The surface this nanobody covers on its target, an XRE family transcriptional regulator from Eubacteriales, is made of neighbouring helices and the loops that leave them. It offers a patch of aliphatic side chains, bordered by a glutamate, histidines and a stretch of accessible backbone. All structures and binding changes here come from computational assessment of predicted interfaces, not from measurement.

Target sequence: MRQYIRYYPRLRDMREDHDLTQTQIAEVLGTVQTQYSKYEQGIQEIPFHHVITLAKLYNISLDYLAGLIDEERPLYRDAHKKR

Starting nanobody: QVQLQESGGGLVQAGGSLRLSCAASGSIRTPHNMGWYRQAPGKLRELVAAIDSDGYPNYADSVKGRFTISRDNAKNTVYLQMNSLKAEDTAVYYCNAIFISRGRIDKYWGQGTQVTVSS

Here is the predicted structure of the unmutated complex.
Amino acid sequence: MRQYIRYYPRLRDMREDHDLTQTQIAEVLGTVQTQYSKYEQGIQEIPFHHVITLAKLYNISLDYLAGLIDEERPLYRDAHKKR
Amino acid sequence: QVQLQESGGGLVQAGGSLRLSCAASGSIRTPHNMGWYRQAPGKLRELVAAIDSDGYPNYADSVKGRFTISRDNAKNTVYLQMNSLKAEDTAVYYCNAIFISRGRIDKYWGQGTQVTVSS
């Protein structure tokens, strides 16, 4: 039985929901598709700063991406007026 | 519209150094990511180095320890310092800039600059 370091299924879910390929995400993160694939599979743990980048891209809370809550909450809220 | 202007390529002896520059113009936005890719004849384009707007770099294993990427956000310019050059570094080097917004990715490429390393 193989043990993965860390698995975040919502990384794949959000990417597919936006109709984006692993290659497109890898380019955003400044890496290659094979490396990003390892993050999605949980073979290598994704660096936190990449999680922040993906939260901005997807407009989704870190709490949701990390699995701490089940509610999809936007990262960018309307609590403050835009200039 | 966004344009990328590369400079600094050329011919250099093995073991030598070159510094590539690439400036992005035509946008007031700061690119989320800027980077360098290279393509040698008969090979696929490959990532060399990338750097995000916070200055966090990433390098291909083949150049780690020899190349240094940096950026100047005020000028929307990325630099690649290439030291200890080898024949296998010979390629056309392409600058890349990526902007992101809610669900959208905008990618831009430069025209490429030739780097030739003679032994």
């Amino acid at each position: 039985m193989r043990q993965y370091i860390r698995y975040y299924p919502r990384l794949r879910d959000m990417r597919e929901d936006h109709d984006l390929t692993q290659t497109q995400i890898a380019e955003v993160l400044g890496t290659v598709q094979t490396q990003y694939s390892k993050y999605e599979q949980g073979i290598q743990e994704i660096p936190f700063h990449h999680v922040i980048t993906l939260a901005k891209l997807y407009n989704i809370s870190l709490d949701y991406l990390a699995g701490l809550i089940d509610e999809e909450r936007p990262l960018y809220r309307d609590a403050h007026k835009k200039r | 519209q966004v344009q990328l202007q590369e400079s600094g390529g050329g011919l250099v002896q093995a073991g030598g150094s070159l510094r590539l520059s690439c400036a992005a113009s035509g946008s007031i936005r700061t690119p989320h990511n800027m980077g360098w890719y290279r393509q040698a004849p008969g090979k696929l384009r490959e990532l060399v180095a990338a750097i995000d707007s916070d200055g966090y770099p990433n390098y291909a294993d083949s150049v780690k320890g020899r190349f240094t990427i940096s950026r100047d956000n005020a000028k929307n310019t990325v630099y690649l310092q290439m030291n200890s050059l080898k024949a296998e570094d010979t390629a056309v080097y392409y600058c890349n800039a990526i902007f992101i917004s809610r669900g959208r990715i905008d990618k831009y490429w430069g025209q490429g600059t030739q780097v030739t390393v003679s032994s």

Numbering runs sequentially along each chain and follows no antibody scheme. In the starting model, the binder's CDR3 laid Ile98, Ile100 and Ile105 around the target's Val28, while CDR1, CDR2 and framework Leu47 reached the target's Glu27 to Val32 segment and the helix carrying its His49 and Thr53.

## Trial 1: Ile98Tyr

Ile98Tyr, in CDR3, seemed to diminish predicted affinity relative to the starting design. The isoleucine had rested against the target's Glu27 and Val28, and tyrosine kept both contacts while adding a hydrogen bond to Glu27. The extra bond did not pay, perhaps because a long aromatic ring fits this helical surface less well than a compact aliphatic group. Ile98 stayed.

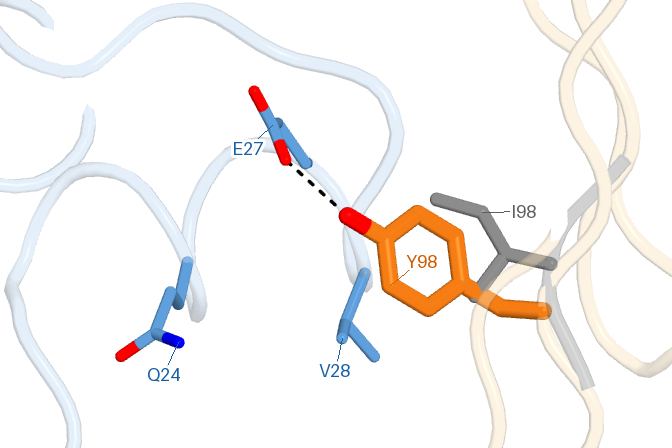
Ile98Tyr beside the target's Gln24, Glu27 and Val28, with the old side chain gray, the new one orange and target residues blue. Each close-up shows one of several predicted models, with close polar atoms joined by dashes; the discussion ignores those that don't recur across predictions.

## Trial 2: Asn33Phe, Arg102Leu and Gly103Trp

The changes were Asn33Phe in CDR1 with Arg102Leu and Gly103Trp in CDR3, and the modelled hold on the target was far looser. Asn33 had hydrogen bonded to the target's backbone at Glu27 and Val28, Arg102 had lain against its Asn59 and Tyr76, and Gly103 had made a backbone-to-backbone hydrogen bond with its Leu57. The variant could not be placed reliably, so its contacts are unknown. Large rings may have crowded places where the binder approaches the target's backbone, but no single change can be blamed. All three were dropped.

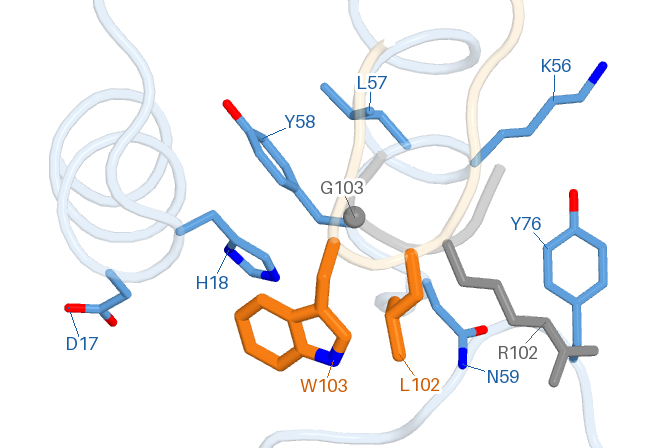
Arg102Leu and Gly103Trp among target residues including Lys56, Leu57, Asn59 and Tyr76.

## Trial 3: Tyr56Glu

Given Tyr56Glu in CDR2, the model expected diminished binding. The tyrosine had packed against the target's His49, which glutamate only grazed. A flexible carboxylate was probably a poor substitute for a broad ring against the histidine, and Tyr56 was retained.

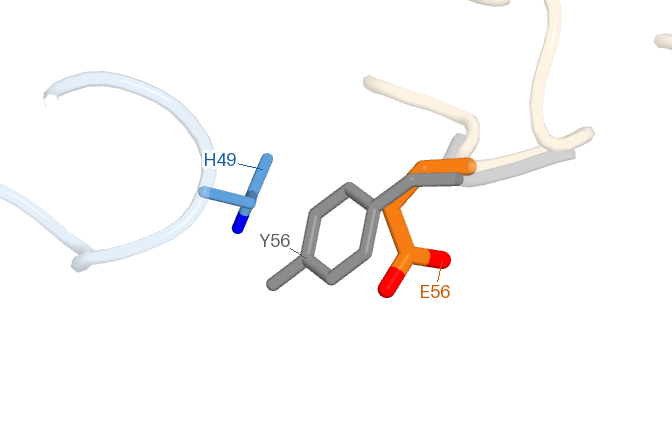
Tyr56Glu next to the target's His49.

## Trial 4: Thr30Ile, Asn33Val and Arg104Lys

Thr30Ile and Asn33Val in CDR1, together with Arg104Lys in CDR3, seemed to do next to nothing for predicted binding. Binder position 30 had no lasting contact in either form, and position 104 only brushed the target's Leu57. Val33 gave up the asparagine's hydrogen bonds for glancing contact with the target's Glu27, Val28 and Gly30. Those bonds may therefore be dispensable, unless the other changes compensated. The starting design remained the best design so far.

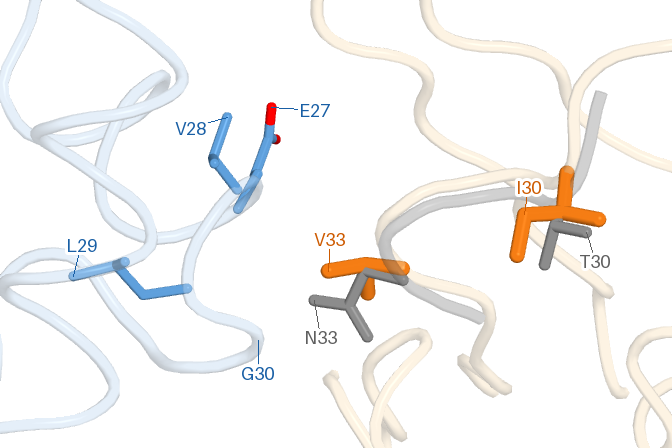
Asn33Val and Thr30Ile with the target's Glu27, Val28, Leu29 and Gly30.

## Trial 5: Asn33Met, Asp54Gly and Pro57Thr

After Asn33Met in CDR1 and Asp54Gly and Pro57Thr in CDR2, computed binding to the target improved. Met33 traded hydrogen bonds to the target's backbone for packing against its Leu29 and Gly30, and the binder's adjacent His32 gained a hydrogen bond to the backbone of target Val28. Neither CDR2 position held a steady contact before or after.

Methionine is the tempting explanation, since its flexible chain can lie along a loop that the shorter valine scarcely reached. It was never tested alone, however, and the other two changes could have altered the shape of CDR2. All three were carried forward.

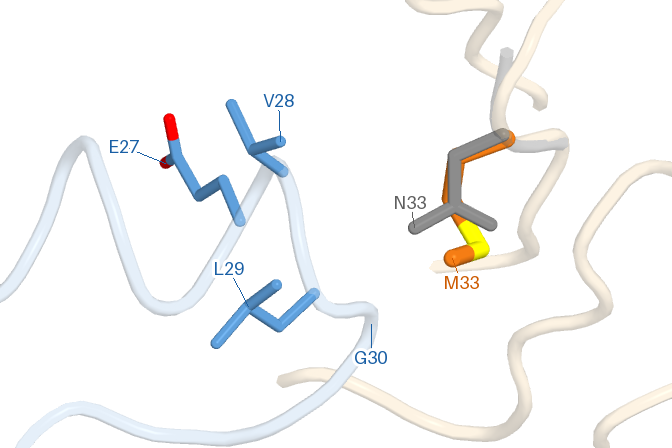
Asn33Met against the target's segment from Glu27 to Gly30.

## Trial 6: Arg102Gly

The Arg102Gly variant was expected to bind about as tightly as the best design so far. In that design the CDR3 arginine leaned on the target's Tyr76, whereas glycine merely skimmed its Lys56 and Leu57. Removing the whole side chain at no apparent cost suggests that arginine contributed little on balance. The change was not kept.

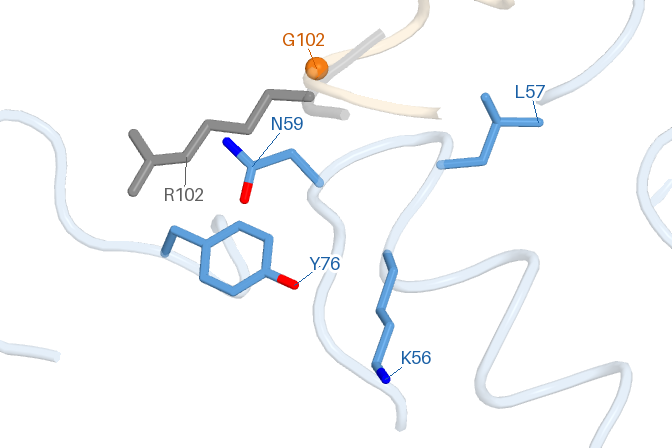
Arg102Gly near the target's Lys56, Leu57, Asn59 and Tyr76.

## Trial 7: Ile98Phe

Ile98Phe appeared to reduce predicted affinity sharply. Phenylalanine still met the target's Glu27 and Val28, but the interface shifted around it. The binder's His32 lost its packing and hydrogen bond with target Val28 and bonded to Thr53 instead. In CDR3, the backbone bond from Gly103 moved from the target's Leu57 to Lys56, which binder Ile100 now also touched. Taken with the tyrosine result, this suggests that an aromatic ring is too bulky at position 98, and isoleucine stayed.

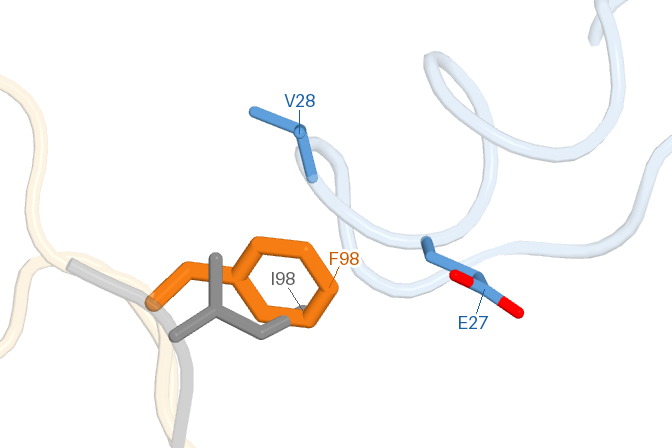
Ile98Phe against the target's Glu27 and Val28.

## Trial 8: Lys107Ser

With Lys107Ser in CDR3, the binder's modelled grip was neither appreciably tighter nor looser. Lysine had formed a salt bridge with the target's Glu27, and serine made no persistent contact. Ion pairs often yield little net energy because both partners must shed water, which may be the case here. Lys107 remained.

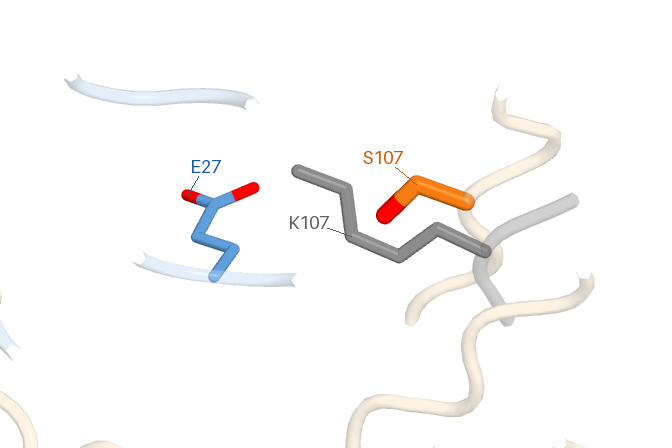
Lys107Ser opposite the target's Glu27.

## Trial 9: Asp52Phe, Ser101Thr and Gly103Ser

Given Asp52Phe in CDR2 with Ser101Thr and Gly103Ser in CDR3, the model expected much weaker binding. Beforehand, Asp52 had just reached the target's His49, Ser101 had no stable partner, and Gly103 had supplied the backbone bond to target Leu57. No trustworthy arrangement of the new complex emerged, and the changes were discarded. As in trial 2, Gly103 had been replaced, so that turn may need glycine, although crowding by Phe52 is also plausible.

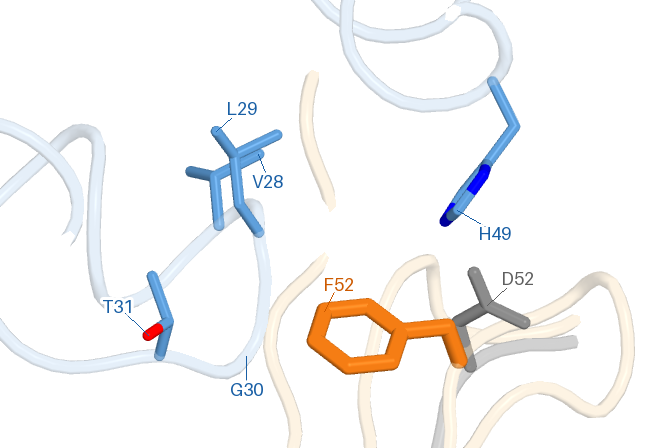
Asp52Phe, with the variant laid onto the earlier design's pose, near the target's Val28 to Thr31 and His49.

## Trial 10: Ser53Asp

The Ser53Asp change in CDR2 seemed to help predicted binding. Neither serine nor aspartate engaged the target steadily, and the only new contact was elsewhere, where the binder's Lys107 now packed against target Glu27. The contacts do not really explain the gain. Asp53 became part of the best design so far.

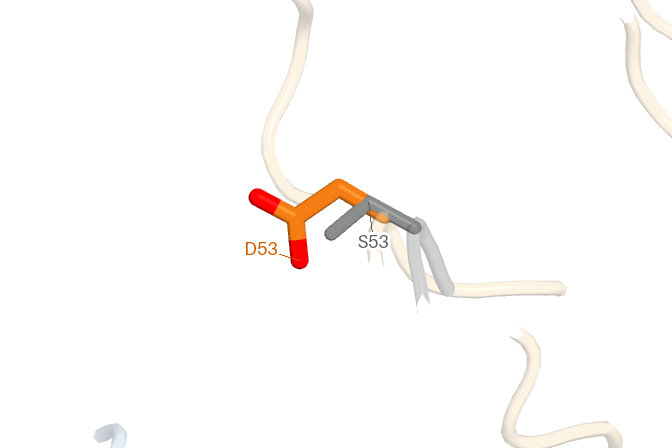
Ser53Asp, with no target residue close enough to be drawn.

## Trial 11: Ala50Tyr, Arg104Tyr and Lys107Arg

After Ala50Tyr in CDR2 and Arg104Tyr and Lys107Arg in CDR3, computed binding was greatly reduced. Tyr50 kept the alanine's contact with the target's Gly30 and added a hydrogen bond to its backbone. Position 104 still only grazed target Leu57, and Arg107 preserved the salt bridge to Glu27 without the lysine's packing.

Elsewhere, the binder's Ile100 gained contact with target Lys56, but Leu47 came away from the target's Thr31 and Val32, and Arg102 from its Tyr76. A tyrosine in an alanine's space may have levered the framework off that loop, though the three changes were not separated. None was kept.

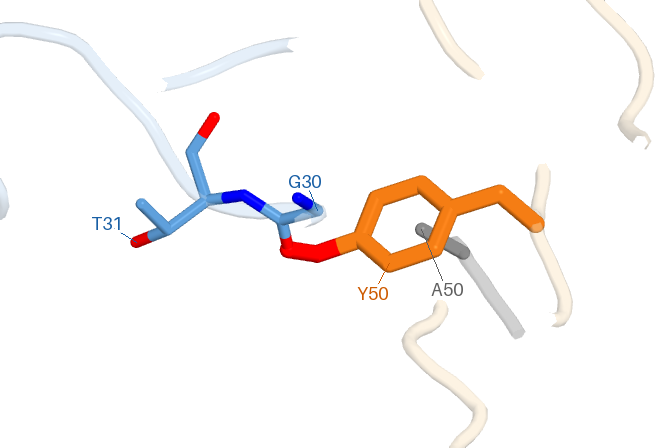
Ala50Tyr at the target's Gly30 and Thr31.

## Trial 12: Ile105Val

One would expect the Ile105Val variant to bind far more weakly than the best design so far. This CDR3 isoleucine had spanned the target's Leu20, Gln24, Val28 and Leu57, while valine reached only Leu57. The binder's Lys107 also stopped packing against target Glu27. Removing a single methylene apparently left a largely hydrophobic hollow underfilled, which shows how costly a conservative substitution can be at a snug site. Ile105 stayed.

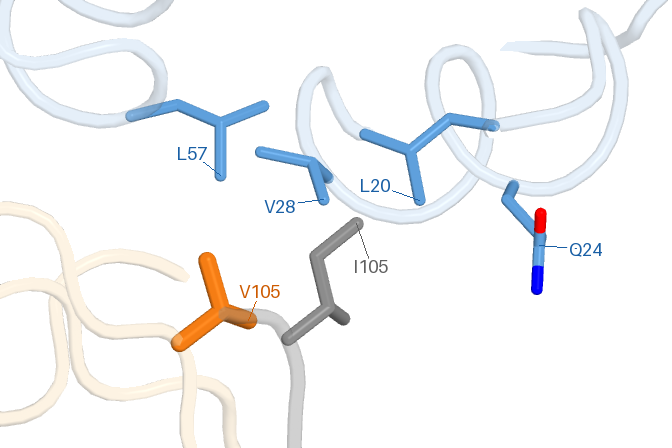
Ile105Val amid the target's Leu20, Gln24, Val28 and Leu57.

## Trial 13: Arg102Pro

Arg102Pro seemed to enhance predicted affinity. In the best design so far, arginine lay against the target's Asn59 and Tyr76 and formed a salt bridge with its Asp78. Proline kept the packing and gave up the bridge. Since glycine had been neutral here in an earlier background, simply removing the arginine is an unlikely explanation. More probably the ring stiffened CDR3 while still offering a compact surface to the target. Pro102 was carried forward.

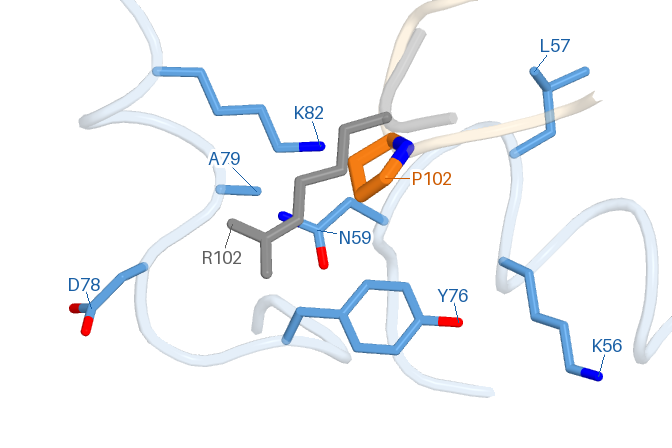
Arg102Pro with target residues including Asn59, Tyr76, Asp78 and Lys82.

## Trial 14: Ser101Ala

The change was Ser101Ala in CDR3, and the modelled hold on the target stayed about the same. Both residues made only marginal contact with the target's Lys56 and Leu57, so the hydroxyl appears to do little at the interface. Serine was left in place.

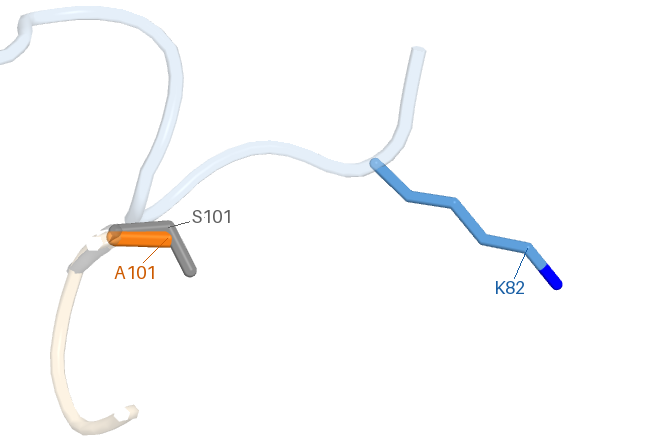
Ser101Ala with the target's Lys82.

## Trial 15: Pro102Tyr

Given Pro102Tyr, the model expected binding to fall steeply. Tyrosine abandoned the proline's contacts with the target's Asn59 and Tyr76 and settled against its Ala79. It probably sacrificed both the local fit and the restraint that proline places on the backbone. Pro102 was retained.

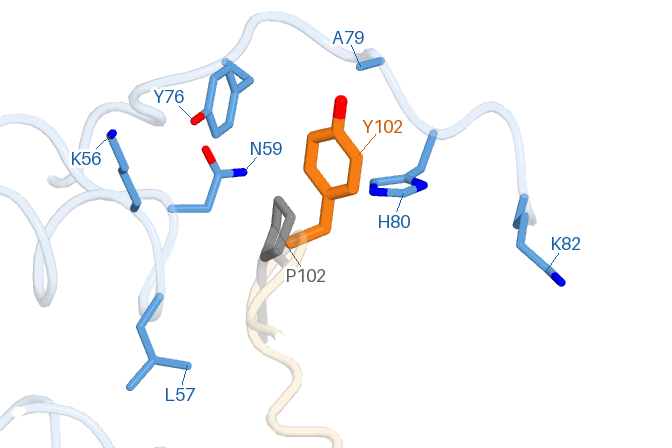
Pro102Tyr among target residues including Asn59, Tyr76 and Ala79.

## Trial 16: Tyr56Phe

The Tyr56Phe change seemed to make no real difference to predicted binding. Either ring sat against the target's His49 and His50. Set beside the loss with glutamate, this suggests that the aromatic ring does the work and the hydroxyl is optional. Tyr56 stayed.

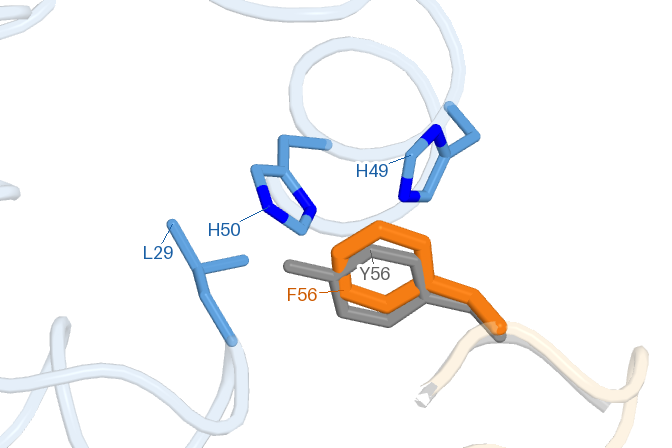
Tyr56Phe beside the target's Leu29, His49 and His50.

## The resulting design

The best design overall came from trial 13 and carried Asn33Met, Ser53Asp, Asp54Gly, Pro57Thr and Arg102Pro. It was predicted to bind far better than the starting nanobody, with a confidently modelled interface.

Final sequence: QVQLQESGGGLVQAGGSLRLSCAASGSIRTPHMMGWYRQAPGKLRELVAAIDDGGYTNYADSVKGRFTISRDNAKNTVYLQMNSLKAEDTAVYYCNAIFISPGRIDKYWGQGTQVTVSS

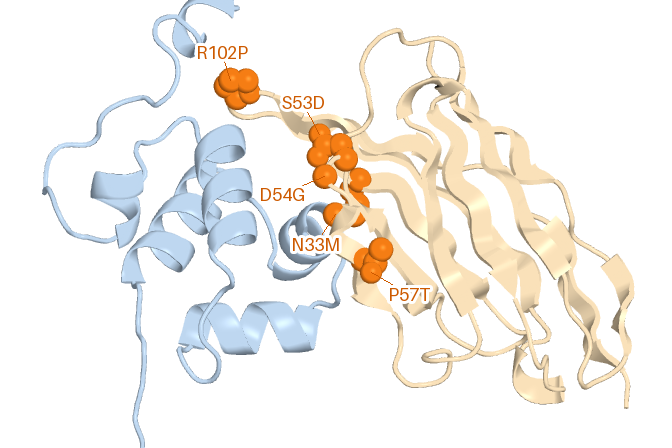
The whole final complex, with the target pale blue, the binder pale orange and side chains that differ from the start as orange spheres.

## What this target wants from a binder

The predictions favor closely fitted aliphatic side chains over the target's Leu20, Val28 and Leu57, supplied by the binder's Ile98, Ile100 and Ile105. Ile100 was never varied, but size appeared to matter at the other two, so aromatic rings at 98 and a shorter chain at 105 are best avoided. Between them, the models favor proline at 102 against the target's Asn59 and Tyr76, and disfavor tyrosine there. Keeping Gly103 and its backbone bond to target Leu57 looks prudent, although it was only ever replaced alongside other changes.

Along the target's Leu29 to Val32 loop, the favored arrangement has the binder's Met33, Leu47 and a small Ala50 packing, while Asn58 and His32 hydrogen bond to the target's backbone at Gly30 and Val28. The preferences at 33 and 50 also rest on combined changes. Binder position 56 is best served by an aromatic ring facing the target's His49 and His50, and aspartate is favored at 53 for reasons the contacts leave open. Salt bridges from 102 and 107 appeared expendable, and added hydrogen bonds did not rescue bulky substitutions, so the predictions put fit of shape ahead of extra polar contacts.